User: Which surface of the target does this binder cover?
The target is a DUF1934 domain-containing protein from Veillonella: MEQIKRKDETLYIGSDWSRVYEIKGMDLKDATAICKFRDTNDTLLIEAECTIQDNRIYLTVKSALSLKIPRGVKQGKYDIFLIGNTYTYKIMMGSITFIPDVSMH
The starting design is a 91-residue minibinder: NYEIEEKPATKGADNPKNAGPLAIKRRQFRVMMRLLRRQIKNAQFDQARDMLAMAQEWHRDNAGYLSKKEAREMAEAIDRAAADLARRAGQ

Predicted structure:
């Protein structure tokens, strides 16, 4: 039985974006995570830096990376995959709104 | 079953150290290939085909950040796994 958490997101272009998720009930030893952001046409925009420590997943999009998102792209989608020794799970997904900066271009 | 709980975002000093964006991507590749090889060994061929596709996509998305030598070596590893999968699934 697969359980995918849906959470819609907002990313402010030019600001640091970070999230921390604690996972209970799953072994994260030797695991990795992948988090991609795509536009509505499935074109890859950016990837979050994903780090796992203990039972937590740390996601970061540094401000400079967010500035690479094309300025006409206002909406997209994302998911988070967790890949371990014996499993692959899509643990989270949602839409994402990109709020353009005024000052950082 | 597992549970996901969002925690407050921490300041940079409280975040775990990371080895940088490229090291994170190399780890992703290593973990994906390890699971792929396990799936082939365990005859989990549908899962292996899905993971092979993920590794191929990963390579397309990330080869430009790697040296030509490293990107080629990773492509060769993917191709060897694809050949192994085809051989095992045809038995």
């Amino acid at each position: 039985m697969e359980q995918i958490k849906r959470k819609d997101e907002t990313l402010y272009i030019g600001s640091d974006w970070s999230r921390v998720y604690e996972i209970k009930g799953m072994d994260l030893k030797d695991a990795t995570a992948i988090c991609k952001f795509r536009d509505t046409n499935d074109t890859l925009l950016i990837e979050a830096e994903c780090t796992i420590q203990d039972n937590r997943i740390y996601l970061t999009v540094k401000s400079a990376l967010s500035l690479k998102i094309p300025r006409g792209v206002k909406q997209g989608k994302y998911d988070i995959f967790l890949i371990g020794n014996t499993y692959t799970y899509k643990i989270m997904m949602g839409s994402i709104t990109f709020i353009p900066d005024v000052s950082m271009h | 079953n597992y549970e996901i709980e969002e925690k407050p975002a921490t300041k940079g000093a409280d975040n775990p150290k990371n080895a940088g964006p490229l090291a994170i991507k190399r780890r992703q590749f290593r973990v994906m290939m390890r699971l792929l090889r396990r799936q082939i060994k365990n005859a989990q061929f549908d899962q292996a085909r899905d993971m092979l596709a993920m590794a191929q996509e990963w390579h397309r998305d990330n080869a430009g950040y790697l040296s030509k030598k490293e990107a080629r070596e990773m492509a060769e590893a993917i191709d060897r796994a694809a050949a192994d999968l085809a051989r095992r699934a045809g038995q």

Advisor: It covers mostly strands and their neighboring loops. A short binder strand pairs with target V20 to K24, while two binder helices lie over the surface around target I34 and I83. All structures and outcomes here are computed predictions, untested by experiment.

User: Call the best design so far the template. If we introduce E73A, should we expect the binder to improve?

Advisor: No, expect no meaningful change. This position in the binder's third helix has no steady target contact with either side chain.

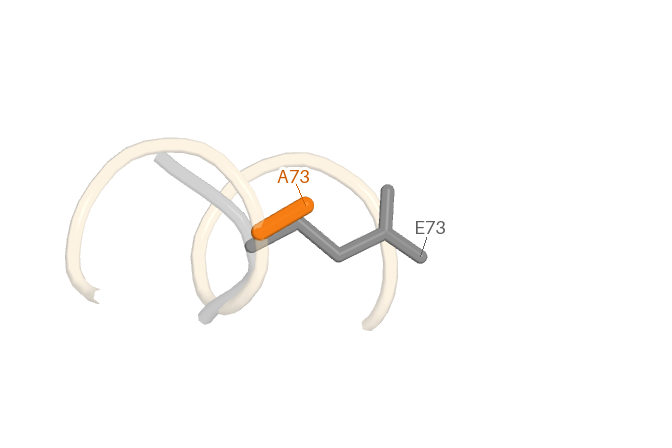
E73A, with no target residue near enough to draw; close-ups show the old side chain in gray, the new in orange and target residues in blue. Throughout, dashed lines are the polar contacts of just the one model drawn; the discussion ignores those that don't recur across predictions.

User: Is binding lost with Y2M?

Advisor: No, it's predicted to be preserved. Methionine gives up tyrosine's hydrogen bond to the target's Q3 backbone, but still rests on target M26 and I91 and adds I23. Either hydrophobic side chain seems to serve.

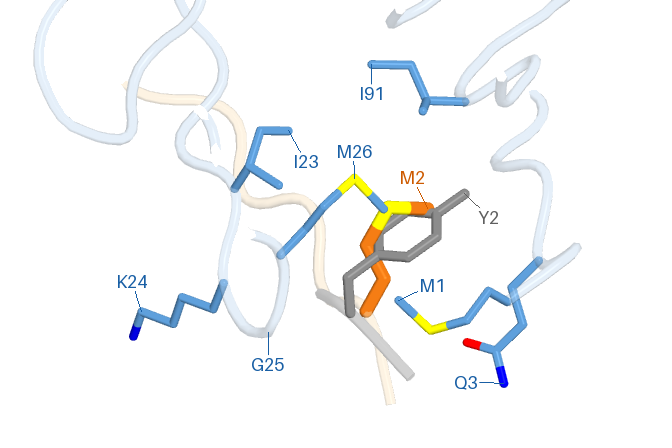
Y2M beside target Q3, I23, M26 and I91.

User: If V31K is made, does binding suffer?

Advisor: Yes, predicted binding suffers badly. In the first helix, valine fits against target T32 and I83, whereas the lysine variant cannot be placed reliably. A long, charged side chain probably suits this nonpolar spot poorly.

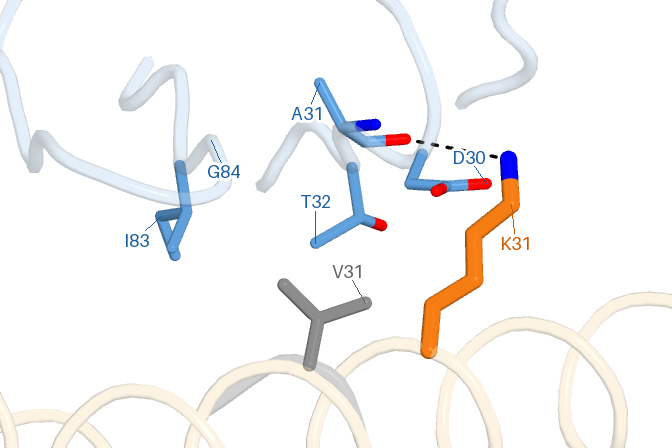
V31K near target T32 and I83.

User: Is N1D an improvement or a regression over the template?

Advisor: Neither; it's predicted to perform on par. Both residues only graze target K24 and G25 from the binder's tip.

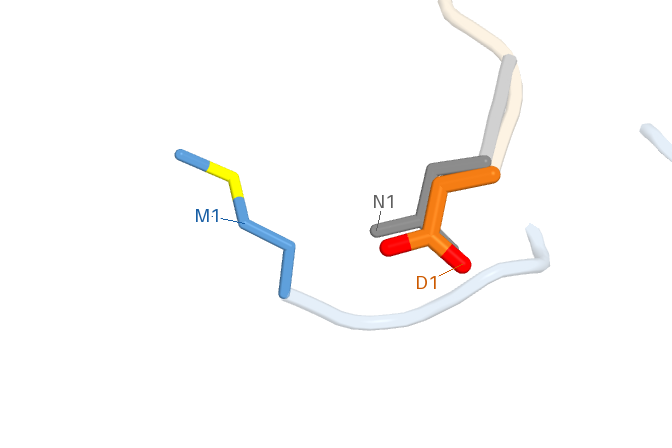
N1D near target M1.

User: Should we expect a gain from E3R?

Advisor: No, expect much the same binding. This strand position hydrogen-bonds to target K24 backbone to backbone, a link that survives the charge reversal.

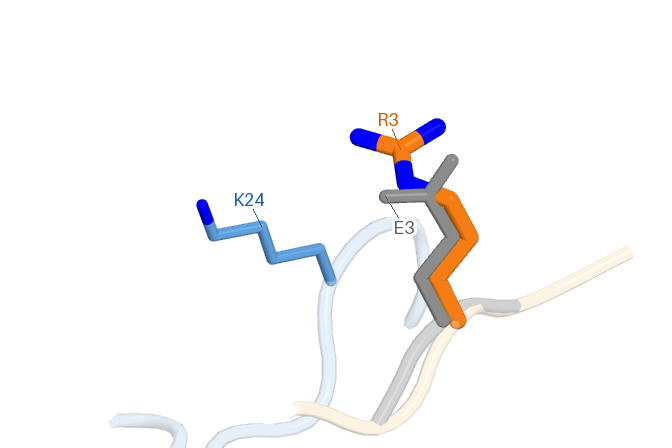
E3R beside target K24.

User: Do we lose binding with R34M?

Advisor: Yes, predicted binding declines sharply. From the first helix, arginine hydrogen-bonds to target N85 and the backbone of D30. Methionine lacks those donor groups and only brushes N85, which likely explains the drop.

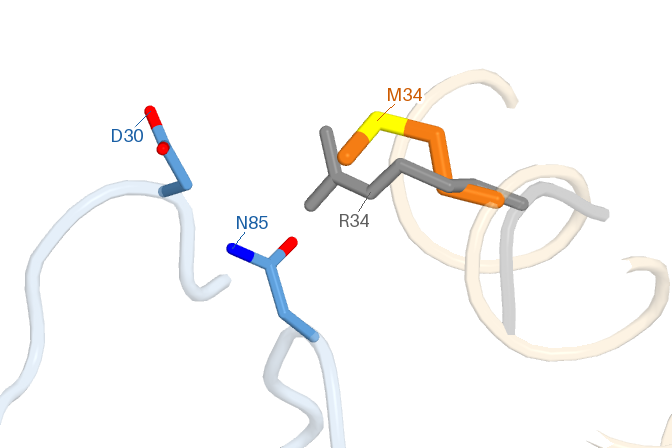
R34M with target D30 and N85.

User: Would binding suffer with Q28L?

Advisor: Yes, heavily in the prediction, with no dependable bound arrangement emerging. This first-helix glutamine lies against target T32 and I34 and hydrogen-bonds to the A33 backbone. Leucine's side chain cannot make that bond, so a polar anchor is probably lost.

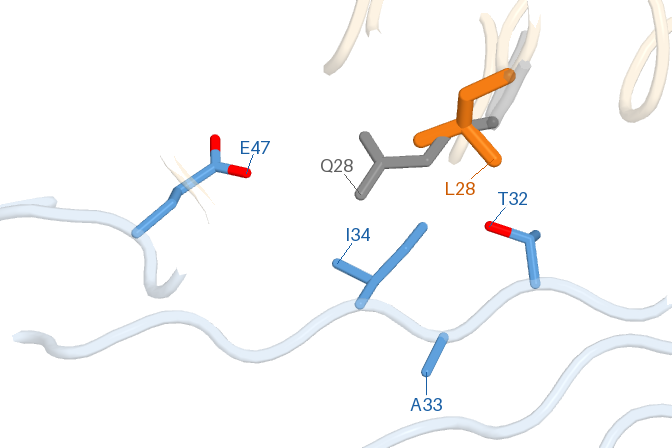
Q28L, laid onto the earlier design's pose, with target T32, A33 and I34.

User: Is the N1H variant a step up or down?

Advisor: Neither; it's modelled as level. Histidine skims target M1, K24 and G25, just as asparagine does.

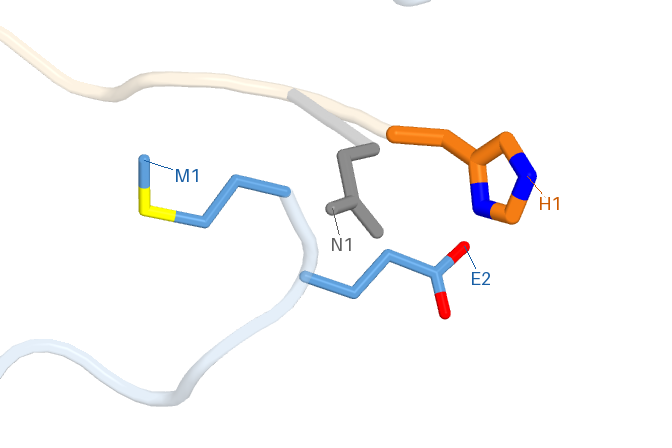
N1H near target M1 and E2.

User: If we introduce V31A, should the binder improve?

Advisor: No, expect a decline. Alanine keeps target T32 but no longer reaches I83, and a new contact between binder L35 and target Y87 doesn't compensate. Taken with the lysine result, this suggests a need for a medium-sized nonpolar side chain.

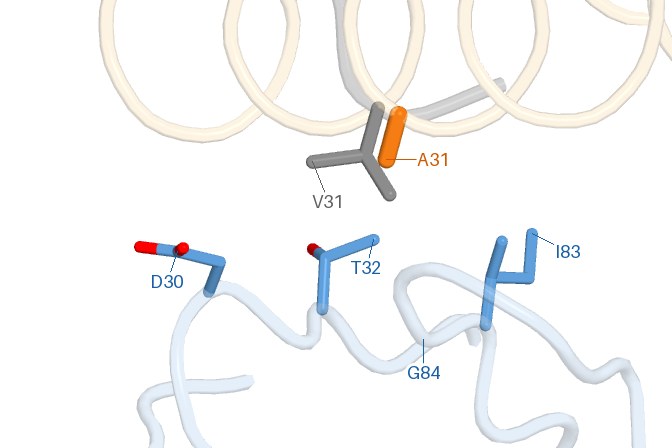
V31A near target T32 and I83.

User: Is binding lost with A55T?

Advisor: No, a gain is predicted, and this variant becomes the template. Neither residue at this second-helix position steadily touches the target. Elsewhere, binder M32 picks up target I34, while binder P21 loses target E49 and binder E57 loses its salt bridge to target K36. The helices may settle differently, but the contacts don't clearly explain the gain.

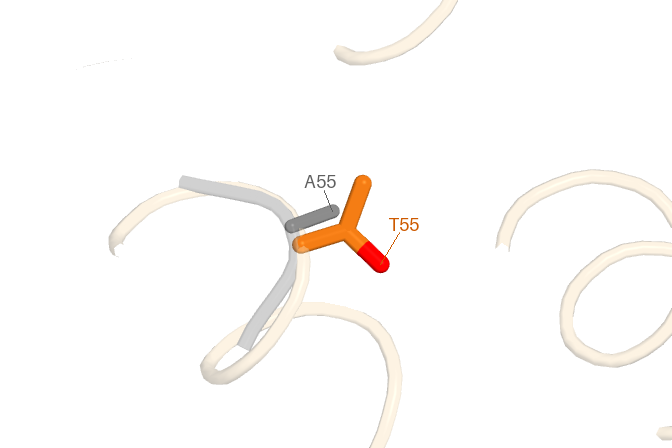
A55T, with no target residue near enough to draw.

User: If L35Y is made, does binding suffer?

Advisor: Yes, predicted binding falls steeply. Leucine, in the first helix, rests on target T86. Tyrosine instead lies against target I83, G84 and N85 and hydrogen-bonds to the D30 and N85 backbones. Meanwhile, binder M32 loses target I34 and binder M51 loses target T88. Despite its new contacts, the larger ring may unseat the helices.

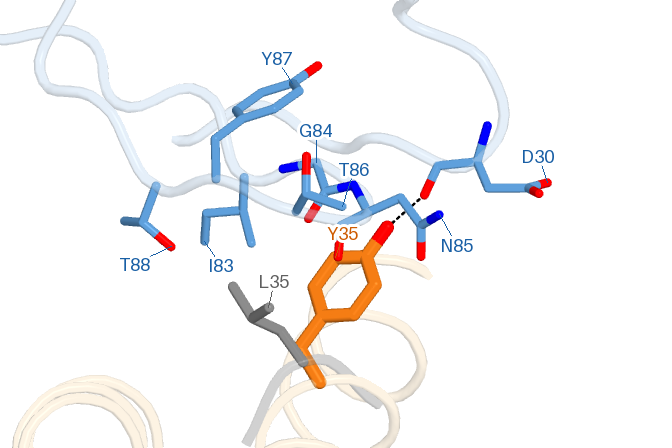
L35Y with target D30, I83, G84, N85 and T86.

User: Is K7R an improvement or a regression?

Advisor: Neither; predicted binding is comparable. Just past the binder's strand, arginine keeps lysine's backbone bond with target V20 and salt bridge with E22, and its positive charge likewise sits near target R56.

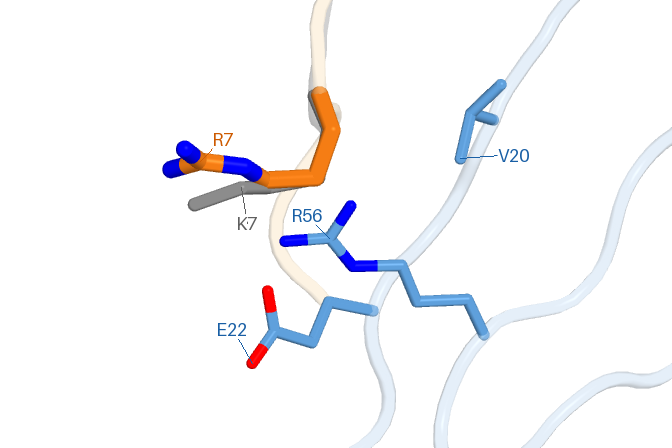
K7R among target V20, E22 and R56.

User: Should we expect E5K to help?

Advisor: No, expect little difference. A salt bridge with target K24 gives way to two neighboring positive charges, yet the backbone bond with target E22 persists. Strand pairing seems to matter more than charge here.

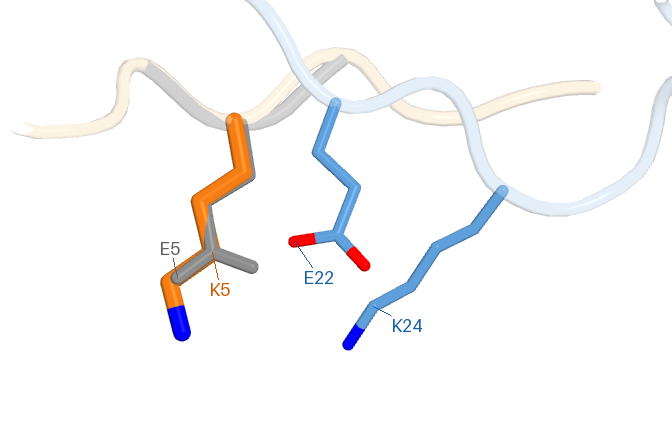
E5K beside target E22 and K24.

User: Does E3N cost any binding?

Advisor: No, it's predicted to be retained. Like glutamate and arginine, asparagine preserves the backbone pairing with target K24.

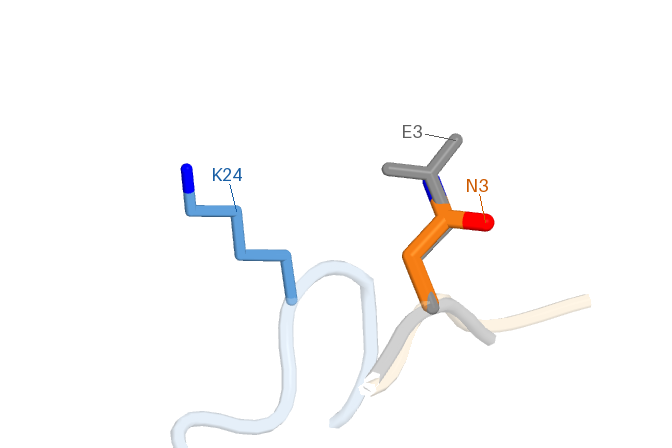
E3N beside target K24.

User: Would binding suffer with E57K?

Advisor: Yes, it's expected to weaken. This second-helix glutamate forms a salt bridge with target R38, and lysine probably turns that attraction into repulsion. Binder M32 also loses target I34.

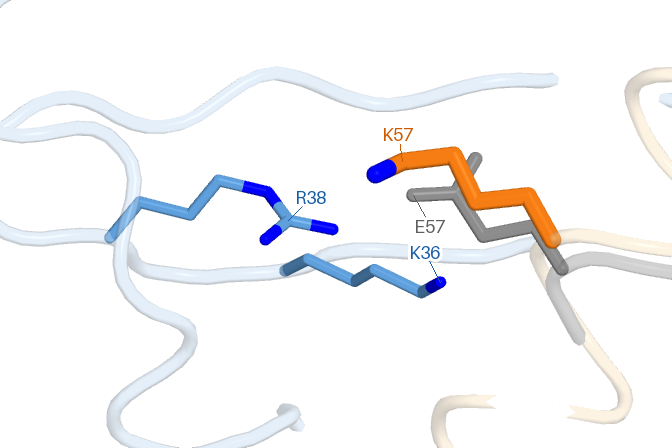
E57K near target K36 and R38.

User: Is I24T better or worse than the template?

Advisor: Worse, by the prediction. Isoleucine in the first helix leans on target E49, while threonine hardly reaches C50, and binder M32 loses target I34. The smaller, more polar side chain likely covers too little surface.

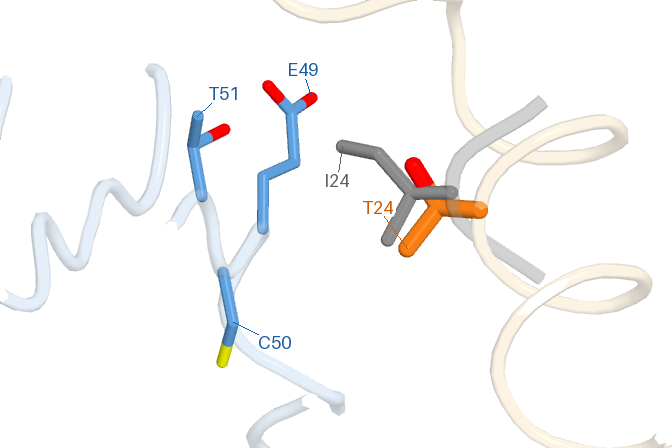
I24T near target E49, C50 and T51.

User: If we introduce M54F, should we expect an improvement?

Advisor: Yes, improvement is expected, and the swap joins the template. From the second helix, methionine touches target F81 and T88. Phenylalanine keeps F81 and trades T88 for I34 and I83, so its ring plausibly fills this hydrophobic patch better.

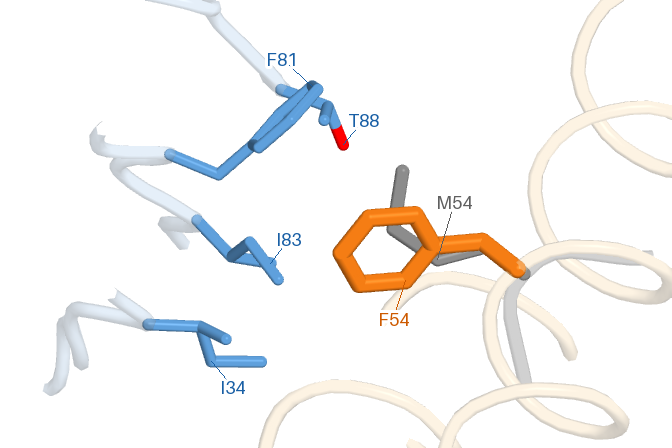
M54F with target I34, F81, I83 and T88.

User: Which design comes out best overall?

Advisor: A55T/M54F, which has a confidently modelled interface and is predicted to bind better than the start.
Its sequence is: NYEIEEKPATKGADNPKNAGPLAIKRRQFRVMMRLLRRQIKNAQFDQARDMLAFTQEWHRDNAGYLSKKEAREMAEAIDRAAADLARRAGQ

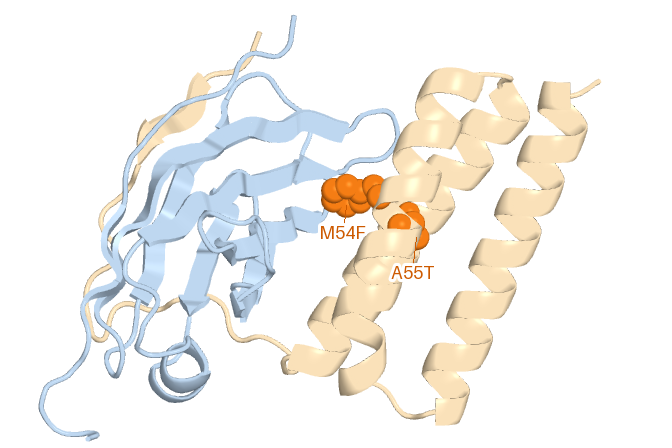
The final complex, with the target in pale blue, the binder in pale orange and the A55T/M54F side chains as orange spheres.

User: So what does this target want from a binder?

Advisor: The predictions favor nonpolar side chains of the right size on the binder's helices: phenylalanine at 54 against target I34, F81 and I83, valine at 31, leucine at 35 and isoleucine at 24. Around these, they favor hydrogen bonds from binder Q28 to target A33 and from binder R34 to target D30 and N85, plus binder E57 opposite target R38. Threonine at 55 is preferred, for unclear reasons.

The binder's strand pairs through its backbone and tolerates the swaps tried at 3 and 5, as do nearby positions 1, 2 and 7. The predictions argue against replacing binder Q28 or R34 with nonpolar residues, shrinking 24 or 31, putting lysine at 31 or 57, and enlarging 35 to tyrosine.